The starting design is a nanobody modelled against a largely helical surface of a DUF2019 domain-containing protein from Gammaproteobacteria.

Target: MAISEGDWNKFKELRKIALERFHLGVLSNAKSVSENEALSPVNRYRTLCRLVMGRDKDIVRIFDGFSRSWALDSLALMVAHDLLTDTELEVLSEGARDAISYAVRQPYEINWVDLPESAP

Starting nanobody: EVQLVESGGGVVQPGGSLRLSCAASGFTFSIYPMYWYRQAAGIERELIASITSRGIKLYVDSVKGRFTISRDNSENTMYLQMNSLRAEDTGLYYCAADKRSRPTAFSGRDQLYWGQGTLVTVSS

Structure prediction before any mutation:
């Protein structure tokens, strides 16, 4: 699945957008975790650790394959993580859009830790 | 309700410049990406530029280097500076906003709000 040179140049721009949204999304989630007073401070801390460690693995999977051979797969992952709008994808050729059309958007959801605490 | 109002269109000679504005209301402008589309007679609307809420810009090849998209979140306004205009730039120019409340499926489905368009005519 060779990416055309035109699509490669658009991928590089789209990747900048997706990467910024990824980081902003993680920061927004970290704020939500920290402010969730329905959970104990311990469980908020555990959730924050899970969030950061998990998203650090996700960023590697989505973004570290910066090569022409991986660009379309990375782009599909960016779409699957809901990091790019359908309108932004219009800058790509029809062939590239078709190649990534299998991606199903699954926006990230916080995996809350809600373990029992010691007695009050 | 969402309203998008374009202005700044007109008649200009080739090589000239125009600046389009899109005034937005009825939603939280600062958190959504915004788009410019154009439509030549007899052709479907085409995306020409986009700008993220954080100011990252995309252009199609036919306008890159000649057009500049920008936004002023404090004034709820998006702009398109068009330089070195050509006859093929003639058409109706629309602003659009992508206001997705929740992605549920991919492909083919747009949740765009549209303005009424402003006409740009490039002729001698």
């Amino acid at each position: 699945m060779a990416i055309s040179e035109g699509d490669w140049n658009k991928f590089k721009e789209l990747r900048k957008i997706a990467l910024e949204r990824f980081h902003l999304g993680v920061l927004s989630n970290a704020k939500s975790v920290s402010e969730n007073e329905a959970l104990s401070p311990v469980n908020r801390y555990r959730t924050l650790c899970r969030l950061v460690m998990g998203r650090d693995k996700d960023i590697v999977r989505i973004f570290d394959g910066f090569s022409r051979s991986w660009a379309l797969d990375s782009l599909a992952l960016m779409v699957a993580h809901d990091l790019l709008t359908d309108t932004e994808l219009e800058v790509l050729s029809e062939g590239a859009r078709d190649a990534i059309s299998y991606a199903v958007r699954q926006p990230y959801e916080i995996n809350w830790v809600d373990l029992p605490e010691s007695a009050p | 309700e969402v309203q998008l109002v374009e202005s700044g269109g007109g008649v200009v000679q080739p090589g000239g410049s125009l600046r389009l504005s899109c005034a937005a209301s009825g939603f939280t402008f600062s958190i959504y990406p915004m788009y410019w589309y154009r439509q030549a007679a007899g052709i479907e609307r085409e995306l020409i530029a986009s700008i993220t809420s954080r100011g990252i810009k995309l252009y199609v090849d036919s306008v890159k280097g000649r057009f500049t998209i920008s936004r002023d979140n404090s004034e709820n306004t998006m702009y398109l500076q068009m330089n070195s205009l050509r006859a093929e730039d003639t058409g109706l120019y629309y602003c659009a906003a992508d206001k997705r409340s929740r992605p549920t499926a991919f492909s083919g489905r747009d949740q765009l709000y549209w303005g009424q368009g402003t006409l740009v005519t490039v002729s001698s």

All structures and outcomes here are computed predictions, and none has been measured. Numbering is sequential along each chain and follows no antibody scheme.

The nanobody uses its framework as well as its loops. In CDR2, Thr52, Arg54, Ile56 and Leu58 lie along the target helix bearing Glu13, Ile17, Glu20 and Leu24, while the Tyr59 backbone and framework Asp61 engage target Lys10. Binder Tyr35, Tyr37 and Leu47 gather around target Thr87, with Tyr35 hydrogen bonding to target Thr85 and Tyr37 to target Glu90. In CDR3, Arg100 forms a salt bridge with target Asp82 but lies near target Arg105, and Asp110 sits close to target Asp86. Each design mutates the baseline, the best binder so far, and is compared with it.

The first design changes Pro33 to Asn and Asp98 to His, and predicted affinity falls sharply. Both original residues graze target Thr85, and the proline also brushes Arg21 and Glu88. The variant cannot be placed reliably on the target, and neither mutation can be singled out.

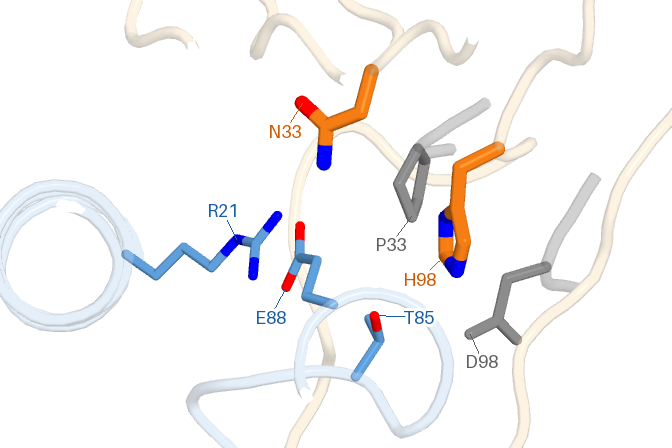
Pro33 to Asn and Asp98 to His near target Arg21, Thr85 and Glu88, with old side chains gray, new ones orange and target residues blue. The close-ups each come from a single predicted structure, whose polar contacts are dashed; the text follows the consensus of the predictions, so the two can differ.

Tyr32 to Val with Asp110 to Gly is predicted to be beneficial. Position 32 in CDR1 makes no consistent contact before or after. Glycine at 110 makes none either, but it removes a carboxylate from beside target Asp86. Relief of that repulsion is a plausible explanation, although the mutations are not tested separately. Both enter the baseline.

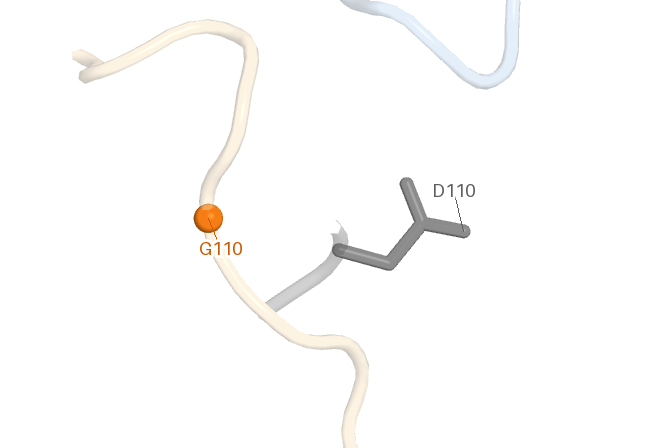
Asp110 to Gly, with the old binder superposed on the new pose and no target residue near enough to draw.

With Thr104 to Pro and Gly108 to Arg, both in CDR3, predicted affinity falls. Thr104 lightly touches target Ser28, and Gly108 skims Asp82, Thr85, Asp86 and Arg105; neither replacement keeps a lasting contact. The baseline's salt bridge from binder Arg54 to target Glu20 also disappears, suggesting an effect beyond the mutated loop.

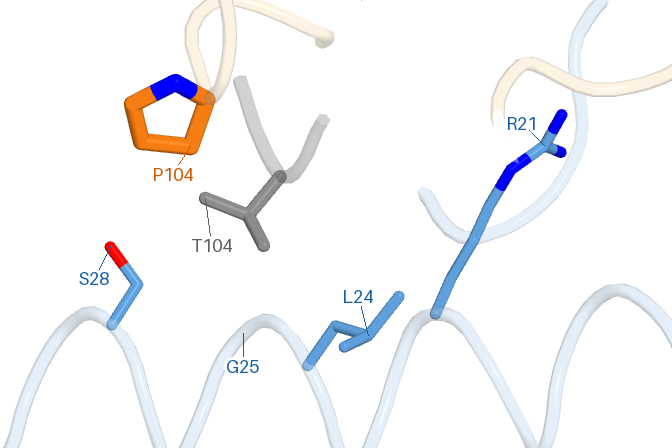
Thr104 to Pro beside target Arg21, Leu24, Gly25 and Ser28.

Changing Leu58 to Asn and Gly108 to Asn is predicted to be strongly deleterious. Leu58 nestles among target Glu13, Leu14, Ile17, Glu88 and Val91, bridging helices. A polar amide is probably a poor partner for the aliphatic groups there, though losing the glycine may also matter. No dependable pose emerges.

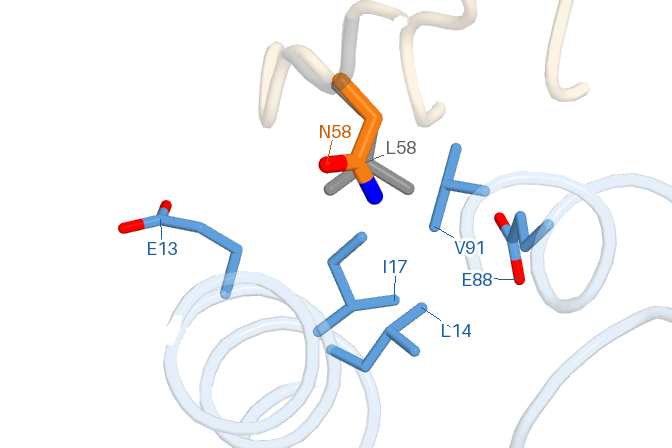
Leu58 to Asn, overlaid on the baseline pose, among target Glu13, Leu14, Ile17, Glu88 and Val91.

Next come Arg54 to Thr and Arg109 to Phe, and predicted affinity rises. Arg54 lies against target Glu20 and Leu24 and pairs with the glutamate's charge; the shorter threonine still packs against Glu20 and hydrogen bonds to it. Phe109 has no persistent contact in this model, but it removes a positive charge near target Arg105. Either change could supply the gain, and both are carried forward.

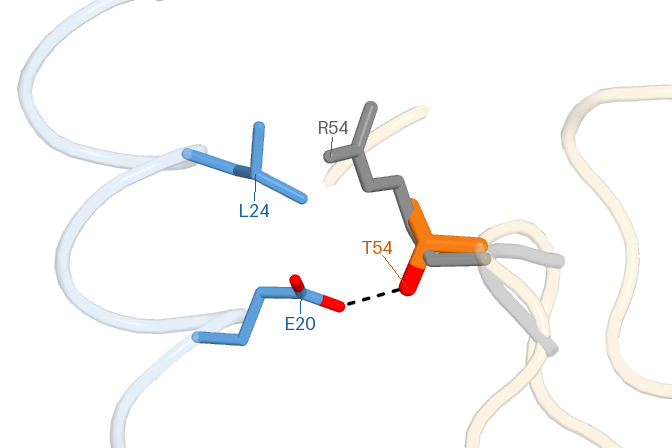
Arg54 to Thr beside target Glu20 and Leu24.

Thr54 to Tyr together with Leu58 to Tyr makes predicted affinity fall steeply. In the baseline, Thr54 hydrogen bonds to target Glu20 and Leu58 fits against Ile17, Val91 and their neighbours. The rings may be too bulky for these sites, but the variant has no trustworthy pose in which to check.

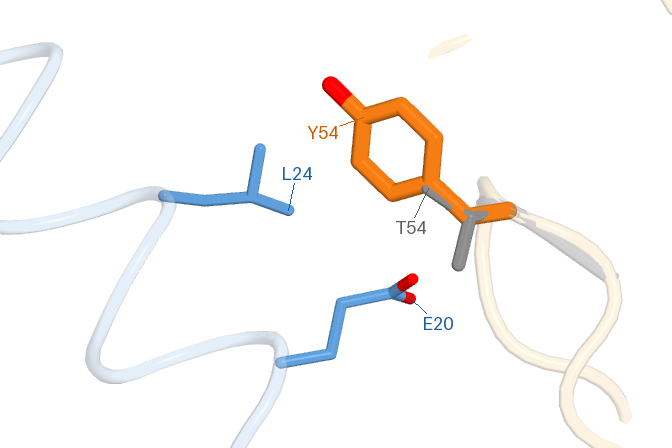
Thr54 to Tyr, overlaid on the baseline pose, with target Glu20 and Leu24.

Mutating Thr54 to Gly and Phe109 back to Arg is predicted to be deleterious. Glycine loses the hydrogen bond and only grazes target Glu20. Arg109 brushes target Asp86 and Arg105, and binder Arg100 now approaches the like charge of target Arg21. Poorer packing and poorer electrostatics may both contribute.

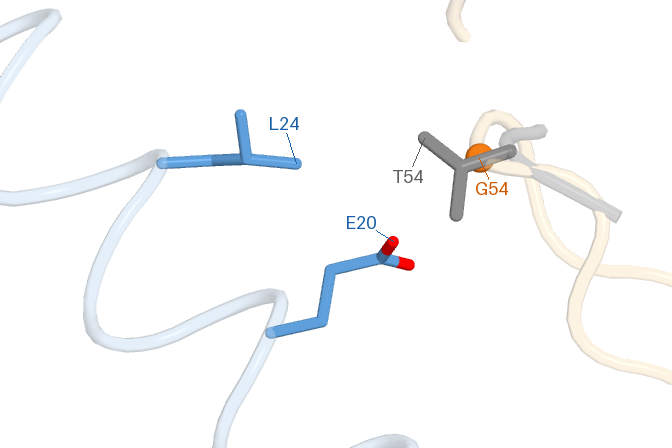
Thr54 to Gly near target Glu20 and Leu24.

Ser50 to Asn with Phe106 to Ile is predicted to be highly deleterious. Ser50 in CDR2 just reaches target Glu88, whereas Phe106 in CDR3 rests on Arg21 and Thr85. Isoleucine may fail to replace the ring's flat surface, or asparagine may crowd the interface; the variant's placement is too uncertain to say.

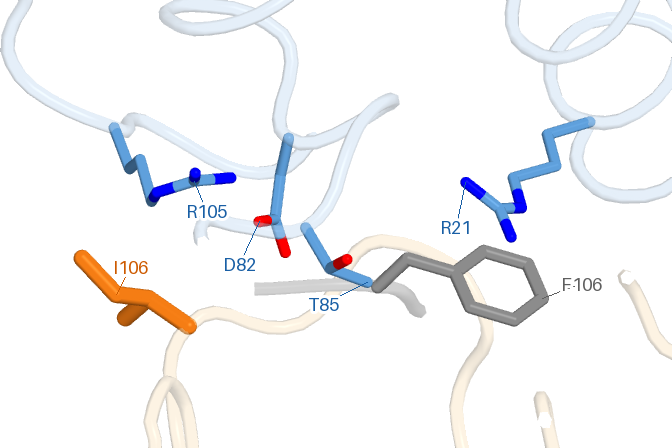
Phe106 to Ile, overlaid on the baseline pose, with target Arg21, Asp82, Thr85 and Arg105.

When Thr54 to Tyr is paired with Arg100 to Asn, predicted affinity falls a long way. The tyrosine lies against target Glu20 and Leu24 but lacks threonine's hydrogen bond. Asn100 gives up what is by now only a glancing contact with target Thr85. These modest changes do not fully explain so large a loss.

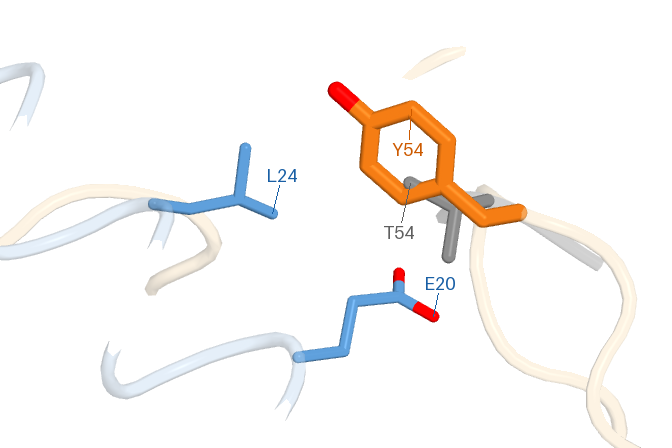
Thr54 to Tyr against target Glu20 and Leu24.

A design carrying Pro33 to His and Gly108 to Leu is predicted to be strongly deleterious. Pro33 sits at the fringe of target Arg21 and Glu88, and Gly108 at that of Asp82 and Asp86. No reliable complex is obtained. Both originals are compact and have unusual backbone preferences, so crowding or altered loop shape could be responsible.

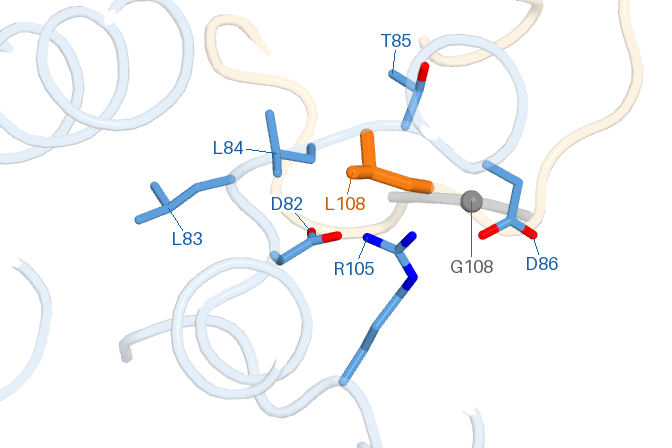
Gly108 to Leu, overlaid on the baseline pose, near target Asp82 through Asp86 and Arg105.

With Ser53 to Gly and Ile56 to Met, predicted affinity rises. Position 53 has no stable contact in either form, and methionine covers the same target residues as isoleucine: Lys16, Ile17 and Glu20. The contacts therefore leave the gain unexplained. An unbranched, flexible side chain may settle better on the helix, or glycine may ease the CDR2 turn. Both mutations join the baseline.

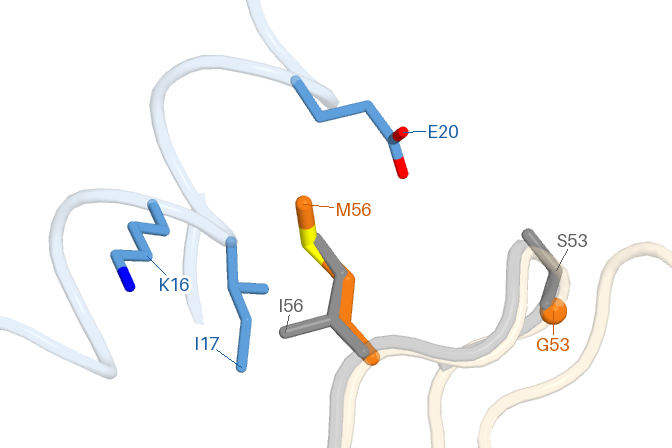
Ile56 to Met and Ser53 to Gly with target Lys16, Ile17 and Glu20.

Tyr35 to Leu plus Asp98 to Glu brings a large fall in predicted affinity. Leucine loses the hydrogen bond to target Thr85 and scarcely reaches Thr87. Glu98 hydrogen bonds to both threonines, where aspartate only packed against Thr85, and binder Leu112 gains contact with Thr87. However, binder Tyr37 and Leu47 no longer pack there. The new contacts apparently cannot replace the original cluster around Thr87.

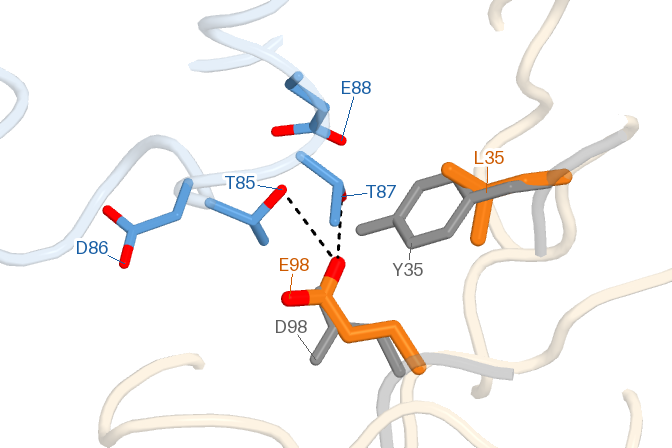
Asp98 to Glu and Tyr35 to Leu beside target Thr85, Asp86, Thr87 and Glu88.

The combination of Thr54 to Phe and Met56 to Ile is predicted to be deleterious. Phe54 exchanges the hydrogen bond to target Glu20 for packing against Leu24, while Ile56 retains Lys16 and Ile17 but also lets go of Glu20. Hydrophobic contact with Leu24 seems a poor trade for holding the glutamate.

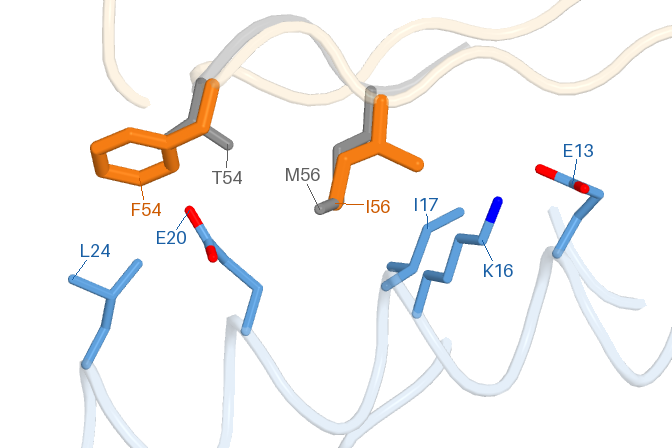
Met56 to Ile and Thr54 to Phe along target Glu13, Lys16, Ile17, Glu20 and Leu24.

On changing Tyr35 to Arg and Arg100 to Lys, predicted affinity falls sharply. Lysine preserves the charge at a position that only skims target Thr85. Arginine at 35 is the more drastic change, putting a flexible cation in place of the phenol that engages Thr85 and Thr87. It is the likelier cause, though there is no credible pose to confirm this.

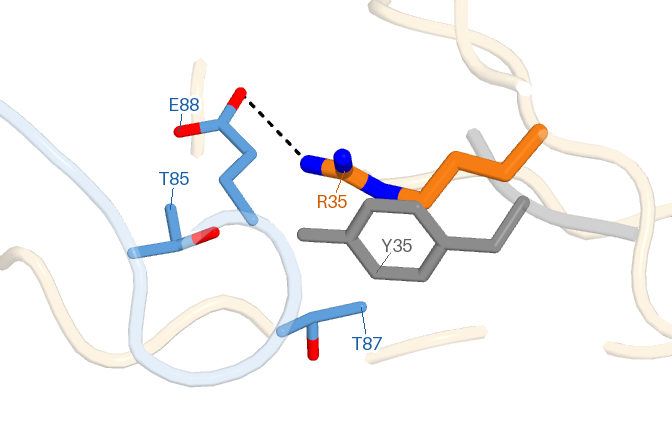
Tyr35 to Arg near target Thr85, Thr87 and Glu88.

Asp98 to Arg with Gly108 to Phe is predicted to be severely deleterious. Asp98 rests against target Thr85, and Gly108 passes close to Asp82, Asp86 and Arg105. The variant finds no convincing placement, perhaps because both mutations add bulk where CDR3 meets this stretch of the target, and one also reverses a charge.

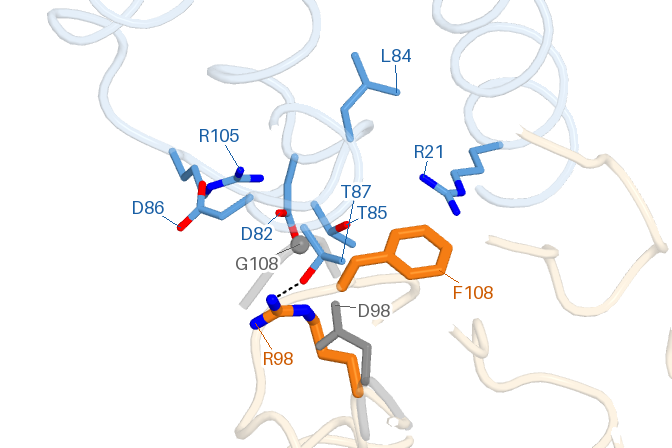
Gly108 to Phe and Asp98 to Arg near target Arg21, Asp82, Thr85, Asp86, Thr87 and Arg105.

For Thr54 to Gly with Met56 to Ile, predicted affinity falls. Here isoleucine keeps methionine's contacts with target Lys16, Ile17 and Glu20, but glycine has no hydroxyl to offer Glu20 and hardly touches it. The hydrogen bond from binder Tyr37 to target Glu90 is also lost, which may reflect a small shift in seating.

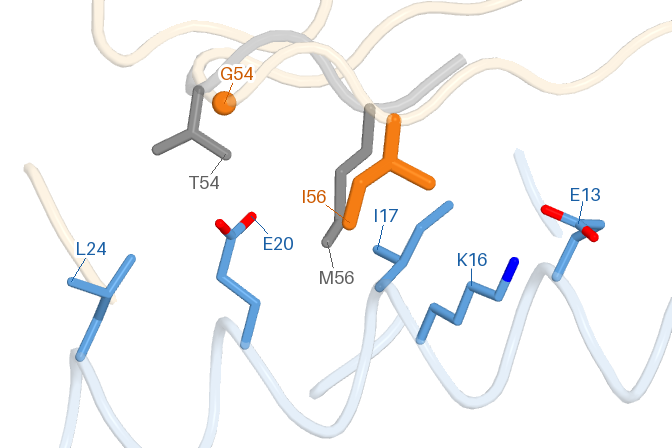
Met56 to Ile and Thr54 to Gly with target Glu13, Lys16, Ile17, Glu20 and Leu24.

Introducing Met56 to Phe and Phe109 to His is predicted to be deleterious. Phe56 meets the same target residues as methionine, so any cost there would presumably come from shape. Phe109 packs against target Arg105 in the current baseline, whereas histidine only brushes Arg105 and Asp86, a loss that could account for the decline.

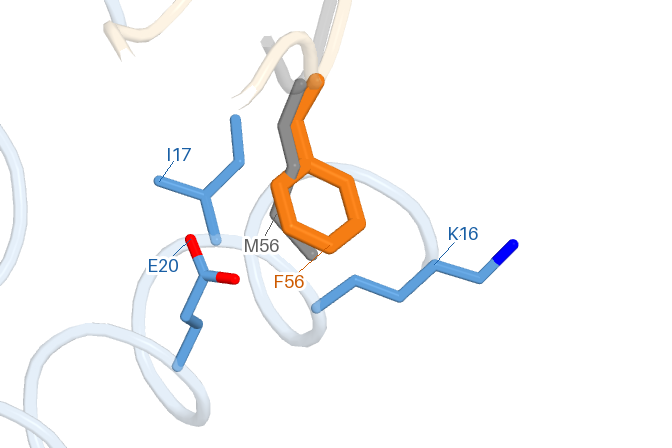
Met56 to Phe against target Lys16, Ile17 and Glu20.

With Met56 to Val and Phe109 to Gln, predicted affinity falls. The short valine keeps target Ile17 but loses Lys16 and Glu20, and glutamine replaces the ring's packing on Arg105 with faint contacts to Arg105 and Asp86. Reduced coverage at either site is a reasonable explanation.

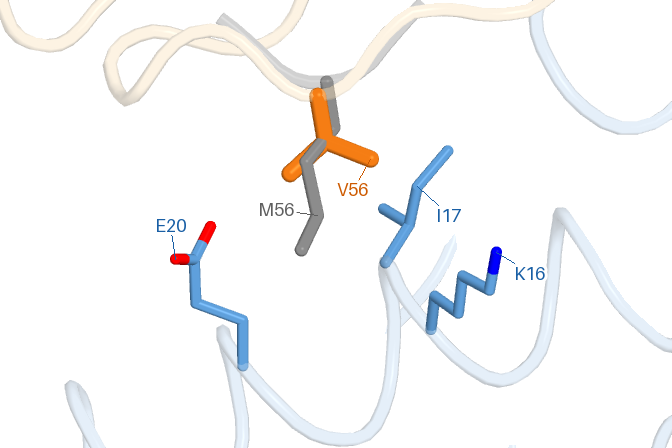
Met56 to Val beside target Lys16, Ile17 and Glu20.

The best design overall thus carries Tyr32 to Val, Ser53 to Gly, Arg54 to Thr, Ile56 to Met, Arg109 to Phe and Asp110 to Gly. Its predicted affinity is far above that of the start, and its interface is modelled with confidence.

Final nanobody: EVQLVESGGGVVQPGGSLRLSCAASGFTFSIVPMYWYRQAAGIERELIASITGTGMKLYVDSVKGRFTISRDNSENTMYLQMNSLRAEDTGLYYCAADKRSRPTAFSGFGQLYWGQGTLVTVSS

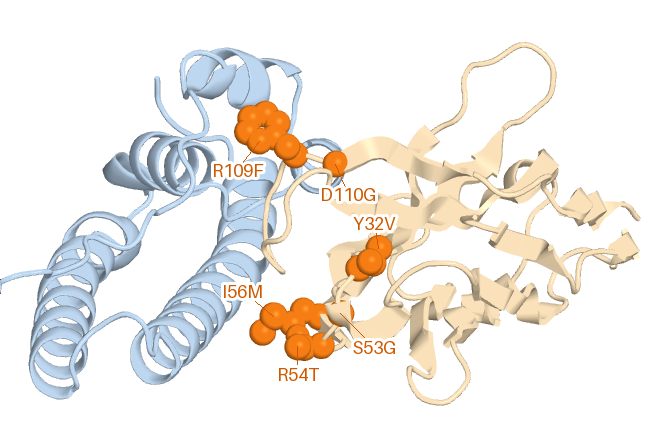
The final complex, with the target pale blue, the binder pale orange and side chains that differ from the start as orange spheres.

Against this target, the predictions favor a binder that lays aliphatic side chains along the Ile17 helix: leucine at 58, reaching across to target Val91, and methionine at 56, spanning Lys16, Ile17 and Glu20. At 54 they favor threonine, a small hydrogen-bond donor for target Glu20, over glycine or an aromatic ring. They also favor keeping binder Tyr35, Tyr37, Leu47 and Asp98 around target Thr85 and Thr87. In CDR3, the preferred design sets phenylalanines at 106 and 109 against target Arg21 and Arg105 respectively, with Ser107 hydrogen bonding to target Asp82.

Because the mutations come in pairs, these individual preferences remain inferences. With that caution, the predictions argue against like charges at binder 109 and 110 facing target Arg105 and Asp86, against larger residues in place of binder Pro33, Asp98 or Gly108, and against giving up Tyr35 or Leu58.